# Side-chain swaps in a nanobody against an Imm51 family immunity protein

A tyrosine on a β-strand marks this site on an Imm51 family immunity protein from Actinomycetes. Around it lie nonpolar strand residues and a scattering of acidic side chains.

Target, possibly one domain of the protein: MVDQNALAPFVLIEQETAPGTFELVLYDGDMEEVEDTFHALNAEGHGHGWEGLAQSVVKAQMPEISNHLHFTSEAGTFVVTSNALSALQRLATVLHAAFHRRTLLHELIRNADPDLLPR

Starting nanobody: QVQLQESGGGLVQAGGSLRLSCAVSGSISLIHSMDWYRQAPGKQRELVASLNSRGRAYYADSVKGRFTITRDNAKNTVYLQMNSLKPEDTAVYYCHADVQLPGNTILAYRYWGQGTQVTVSS

This is the structural model for those sequences.
Amino acid sequence: MVDQNALAPFVLIEQETAPGTFELVLYDGDMEEVEDTFHALNAEGHGHGWEGLAQSVVKAQMPEISNHLHFTSEAGTFVVTSNALSALQRLATVLHAAFHRRTLLHELIRNADPDLLPR
Amino acid sequence: QVQLQESGGGLVQAGGSLRLSCAVSGSISLIHSMDWYRQAPGKQRELVASLNSRGRAYYADSVKGRFTITRDNAKNTVYLQMNSLKPEDTAVYYCHADVQLPGNTILAYRYWGQGTQVTVSS
């Protein structure tokens, strides 16, 4: 059995056509499970909302990885791409914790940069 | 290895229905997502519908209420029931999946089908 629990429901993907290029992804069906926390703070809780939250987390907590990250999210999917797997894993650790801990998610949204996560 | 094969496309009158199928074959340990994208000529490919590993569905606003995505886990097949079709639904529809392979506990991989043409005449 494959143990992918460490970051679930976030998924790390290696691009087949560009080995050494990785994506961190969160699907809309998973974002739906916690969208009420975003909505309670007047934020969108789907792909663009998670992107704004992720960018705020990077800016506040790990700004040194910012240049390694390229966000390409759509309404139905959160996506960030990097050649640095460790940068994606650092970001994913924080976002995974926020996904599973409503109090932490609420705090991160409340403190997010309003230019990145409008609300 | 992992292959996605679409079927069910074709020509249909506006207001009609089509059902697309996508069969996933190969050795896999988990499907994280099974999705339908579409691309009309001159436009960017767009996500139409998605199922996560728990069967929760997403629909683009343009198709919500008209399209239904479902999965048959026994057959590793995803379906897109398209009702009340409009000329603007004309596109190549692509099956897409994010798949965990046996023996890789960290990384998943993305697979695309070849696409199936849907043409909706007025």

Every structure and outcome here reflects what a computational model predicts, and none comes from an experiment. Residues are numbered sequentially along each chain, without an antibody numbering scheme.

At the start, the binder's His32, Ser33 and Asp98 surround that tyrosine, target Tyr27. CDR2 faces target Asp28 to Glu33, while CDR3 Ala108 forms backbone hydrogen bonds with target Leu12 and Glu14. Each mutant is made from the running best and compared with it.

## R54N/Y109S/R110L

With R54N/Y109S/R110L in place, the binder is predicted to fall far short of the starting design. The swaps remove the salt bridges from binder Arg54 and Arg110 to target Glu33 and Glu23, along with the hydrogen bond from binder Tyr109 to target Glu14. Losing these partners for an acidic surface is plausibly costly, but the mutant cannot be placed reliably and no single swap can be blamed.

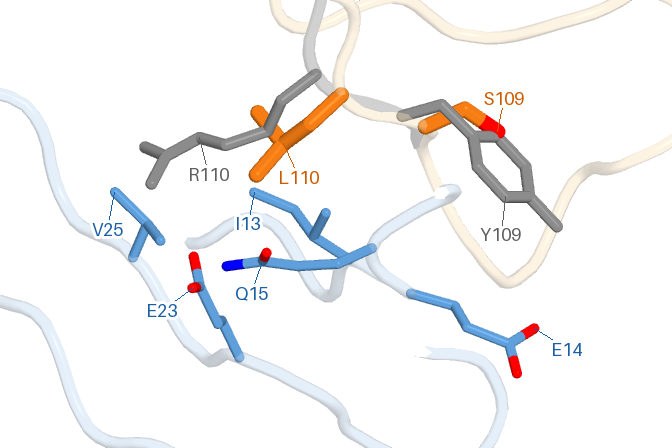
R110L and Y109S near target Ile13, Glu14 and Glu23, with old side chains gray, new ones orange and target residues blue. The close-ups each come from a single predicted structure, whose polar contacts are dashed; the description keeps to bonds found in a majority of the models.

## S33G/D98P/Y111K

S33G/D98P/Y111K strengthens predicted binding to the target. Binder Asp98 lay against target Ile13 and Tyr27, hydrogen bonding to the latter; proline instead rests on Val11 and Tyr27. Binder Gly33 gives up serine's contact with that tyrosine, and Lys111, like its predecessor, only grazes target Glu16.

Removing a carboxylate from a largely nonpolar patch may help, as may a more positive net charge, though the effects cannot be separated. All three swaps are carried forward.

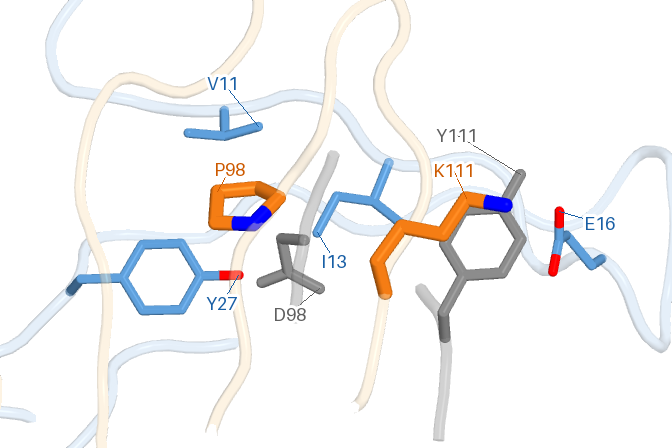
D98P and Y111K with target Val11, Ile13, Glu16 and Tyr27.

## R56E/Y58R/L107I

Bearing R56E/Y58R/L107I, the binder is expected to bind much less strongly. In CDR2, Arg56 lay against target Glu32 and Glu33, and its replacement puts a negative charge close to Glu32. Binder Arg58 gains salt bridges to target Asp28 and Glu32, while CDR3 Ile107 loses leucine's contact with target Glu14. The pose also shifts. Charge repulsion is a plausible contributor, and the new salt bridges do not rescue the combination.

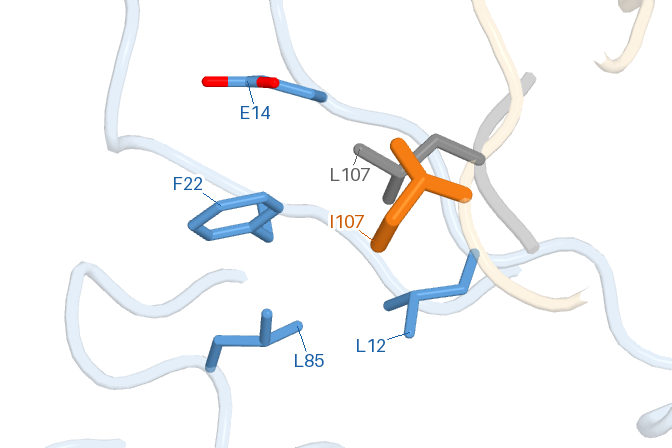
L107I among target Leu12, Glu14, Phe22 and Leu85.

## D35K/N52A/L101H

Introducing D35K/N52A/L101H sharply lowers the binder's predicted affinity. CDR2 Asn52 hydrogen bonded to target Asp30, Glu33 and the Gly29 backbone, whereas alanine merely touches Gly29. CDR1 Lys35 leans on target Tyr27, which aspartate only brushed, and binder position 101 has no lasting contact before or after. The lost hydrogen bonds are a likely cost, although that swap is not tested alone.

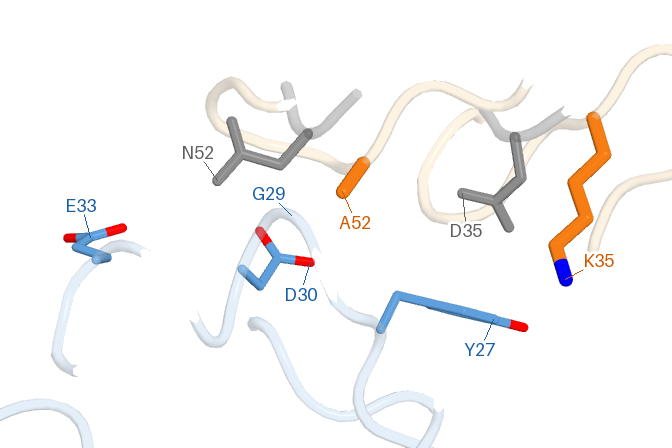
N52A and D35K beside target Tyr27, Gly29, Asp30 and Glu33.

## I106M

With I106M in place, the modelled binder underperforms the running best by a wide margin. CDR3 Ile106 only skims target Leu12 and Gln89, and methionine is similarly loose against Leu12 and Val2 to Gln4. Elsewhere, binder Leu47 and Ser50 lose their contacts at target Asp28 and Gly29. The faint local contacts do not explain so large a drop.

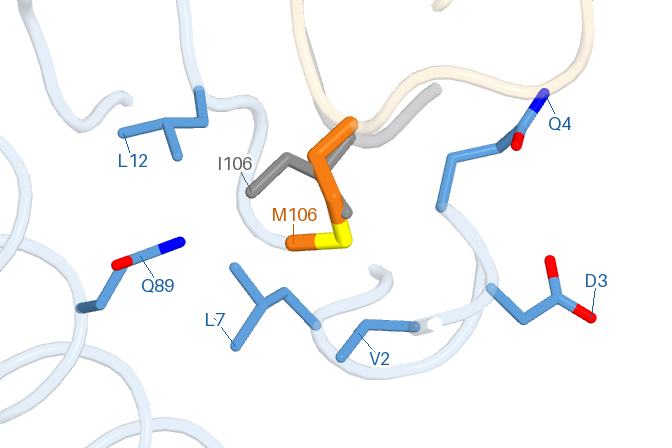
I106M near target Val2, Asp3, Gln4, Leu12 and Gln89.

## L30T/Y58S/L101F

L30T/Y58S/L101F greatly weakens computed binding. The ring of CDR2 Tyr58 spanned target Asp28, Glu32 and His46, but serine reaches only Asp28. Binder positions 30 and 101 stay clear of the target with either side chain. The missing ring is the most visible loss, though the other swaps could alter the shape of their loops.

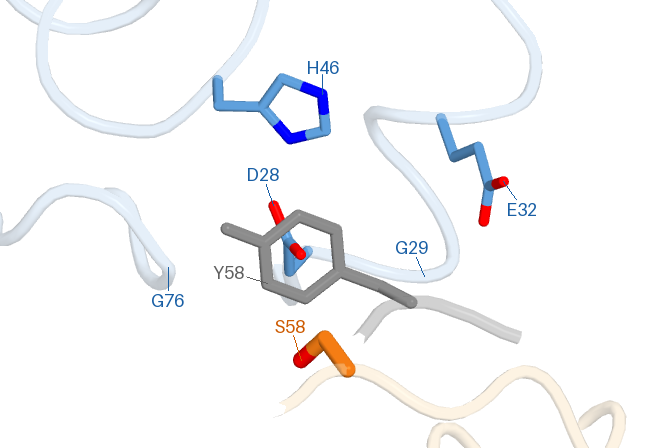
Y58S with target Asp28, Glu32 and His46.

## Y109V

Bearing Y109V, the binder is predicted to bind less strongly. CDR3 Tyr109 lay across target Glu14 and Glu16 and hydrogen bonded to Glu14. Valine keeps only the Glu16 contact. This lone swap suggests that the position benefits from tyrosine's reach and its hydrogen bond to the glutamate.

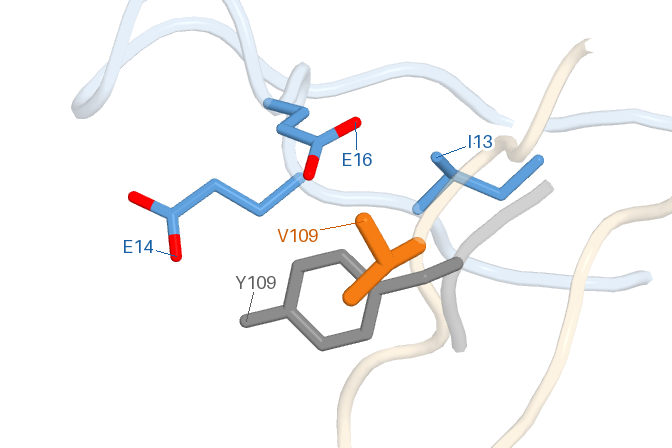
Y109V beside target Ile13, Glu14 and Glu16.

## L30F/Y58W/K111I

Introducing L30F/Y58W/K111I markedly reduces expected affinity. Binder Trp58 hydrogen bonds to target Asp28 and touches Gly76, but gives up tyrosine's contacts with Glu32 and His46. Binder Phe30 just reaches target Asn5. Binder Ile111 loses lysine's light contact with target Glu16, and its positive charge too. The altered fit of the ring or the lost charge could each contribute.

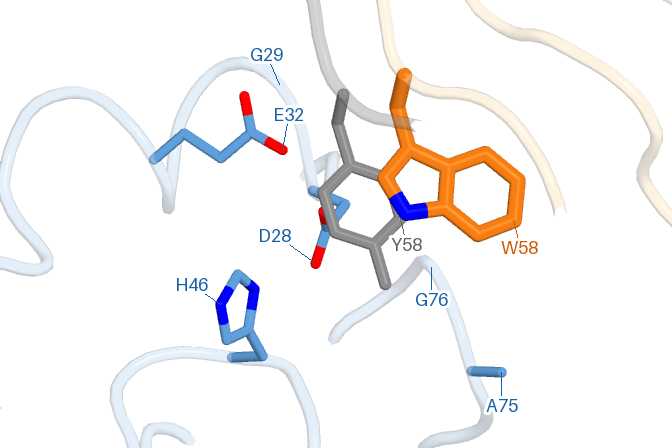
Y58W among target Asp28, Glu32, His46 and Gly76.

## D35S/Y58W/Y109K

With D35S/Y58W/Y109K in place, the binder appears in the model to trail the running best. Binder Trp58 makes the same trade as before, and Ser35 loses aspartate's faint contact with target Tyr27. Binder Lys109 only brushes target Ile13 and Glu14, without tyrosine's hydrogen bond. A positive charge near glutamates thus does not guarantee a salt bridge, though its share of this outcome is unknown.

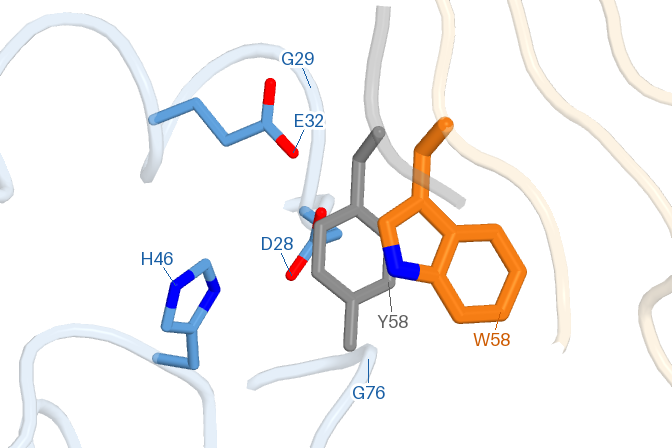
Y58W with target Asp28, Gly29, Glu32, His46 and Gly76.

## S50T/L107F/A108Q

S50T/L107F/A108Q substantially weakens predicted binding. In CDR3, Phe107 meets the same target residues as leucine: Leu12, Glu14, Phe22 and Leu85. Binder Gln108 keeps the backbone pairing and adds contact with target Val11.

The visible losses are in CDR2. Thr50 touches target Gly29 but lacks serine's hydrogen bond to it and its contact with Asp28, while binder Tyr58 leaves target Asp28 and His46. Added bulk may disturb the overall fit, but which swap matters is unresolved.

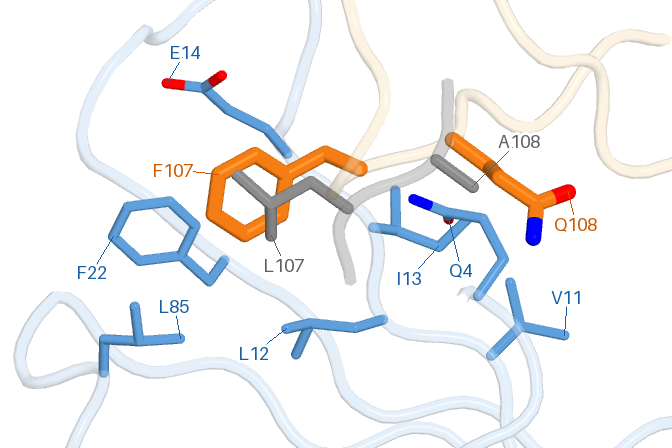
L107F and A108Q against target Val11, Leu12, Glu14, Phe22 and Leu85.

## Y109I

Bearing Y109I, the binder is computed to hold the target less strongly. Isoleucine makes only glancing contact with target Ile13, Glu14 and Glu16, the hydrogen bond to Glu14 disappears, and the pose moves. As with valine, a branched aliphatic side chain seems a poor substitute for tyrosine against these glutamates.

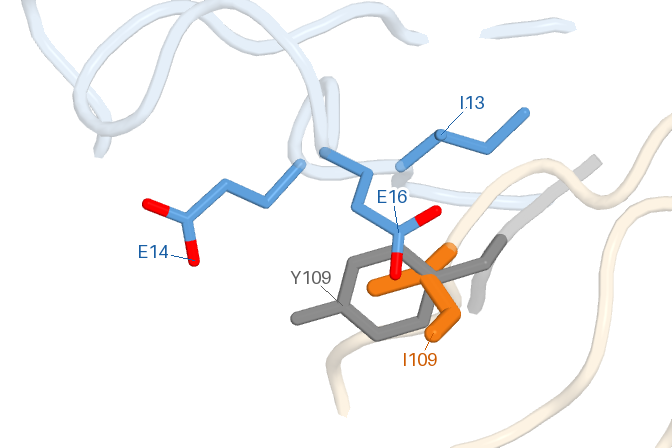
Y109I beside target Ile13, Glu14 and Glu16.

## L107A

Introducing L107A lowers predicted affinity steeply. Binder Leu107 nestled among target Leu12, Glu14, Phe22 and Leu85, whereas alanine reaches only Phe22. Since this is the only swap, the result suggests that filling this largely hydrophobic patch helps anchor CDR3.

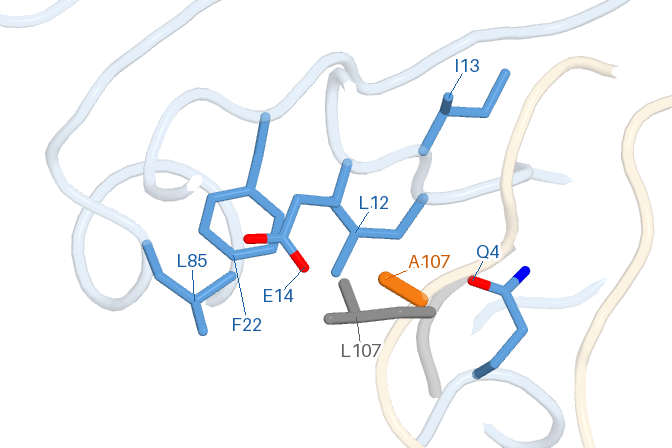
L107A among target Leu12, Glu14, Phe22 and Leu85.

## Y58R/P98G/K111A

With Y58R/P98G/K111A in place, the binder is expected to fare far worse than the running best. The swaps remove the binder's aromatic ring from target Asp28, Glu32 and His46, its proline from Val11 and Tyr27, and its lysine from beside Glu16. Glycine may also loosen CDR3. No dependable pose emerges, so the new contacts cannot be assessed.

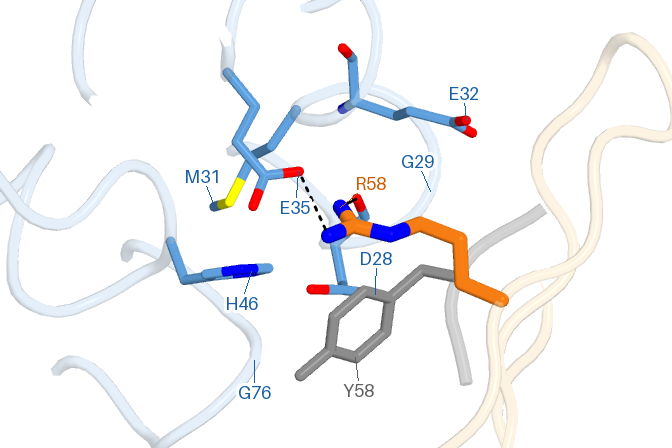
Y58R near target Asp28, Glu32 and His46.

## P98I

P98I strengthens modelled binding to the target. Proline touched target Val11 and Tyr27, and isoleucine sits against Ile13 and Tyr27. Binder Asp35 now hydrogen bonds to that tyrosine, and binder Ser50 also meets it. A larger nonpolar side chain probably suits this patch better, and the swap is carried forward.

The contacts of binder Leu47 and Ser50 at target Asp28 and Gly29 vanish here, as in most of the unfavorable mutants, so their loss alone says little about the outcome.

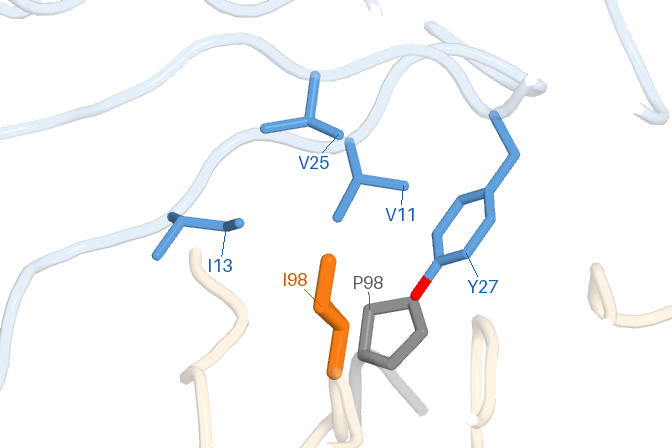
P98I with target Val11, Ile13, Val25 and Tyr27.

## G33L

Bearing G33L, the binder is predicted to bind far less strongly. CDR1 Gly33 hardly reaches target Tyr27, whereas leucine presses against it. At the same time, binder Asp35 and Ser50 lose their contacts with that ring, including the Asp35 hydrogen bond. Leucine probably crowds a space that its neighbors use better.

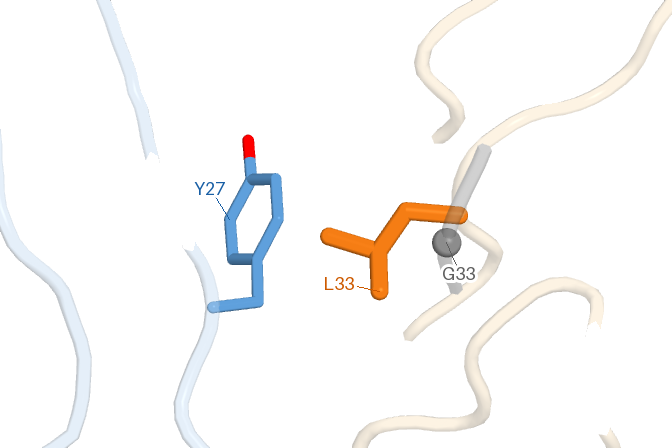
G33L next to target Tyr27.

## The final design

The best design overall is the P98I mutant, which differs from the start by S33G/D98I/Y111K. It is predicted to bind far better than the starting nanobody, with a confidently modelled interface.

Final nanobody: QVQLQESGGGLVQAGGSLRLSCAVSGSISLIHGMDWYRQAPGKQRELVASLNSRGRAYYADSVKGRFTITRDNAKNTVYLQMNSLKPEDTAVYYCHAIVQLPGNTILAYRKWGQGTQVTVSS

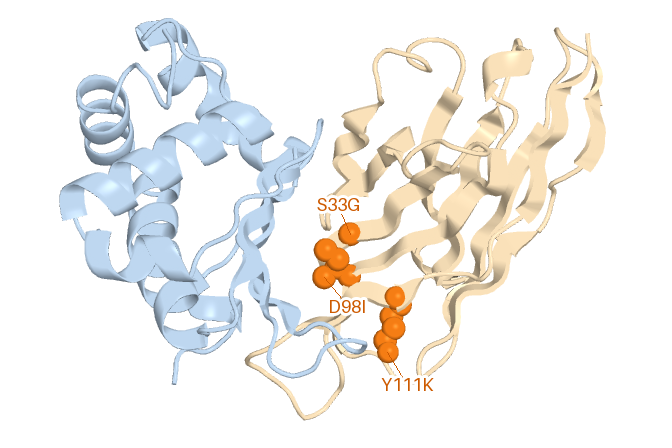
The whole final complex, with the target pale blue, the binder pale orange and side chains that differ from the start as orange spheres.

## What the target wants from a binder

Around target Tyr27 and Ile13, the predictions favor a nonpolar side chain at binder position 98, with isoleucine the best tried. They also favor a small residue at position 33, leaving room for binder Asp35 and Ser50 to meet the tyrosine. Along the target strand, binder Leu107 covers Leu12 and Phe22, the Ala108 backbone pairs with Leu12 and Glu14, and Tyr109 hydrogen bonds to Glu14.

The acidic surroundings appear to suit positive or hydrogen-bonding partners. In the final model, binder Arg54, Arg56, Arg110 and Lys111 form salt bridges with target Glu33, Glu32, Glu23 and Glu16, respectively. Binder Asn52 hydrogen bonds to target Asp30, and Tyr58 rests on Asp28. Support for these positions is less direct, since they change only in combination.

The clearest things to avoid in the binder, according to the predictions, are leucine at 33, methionine at 106, alanine at 107 and aliphatic replacements for Tyr109. A negative charge facing target Glu32 is probably also unfavorable.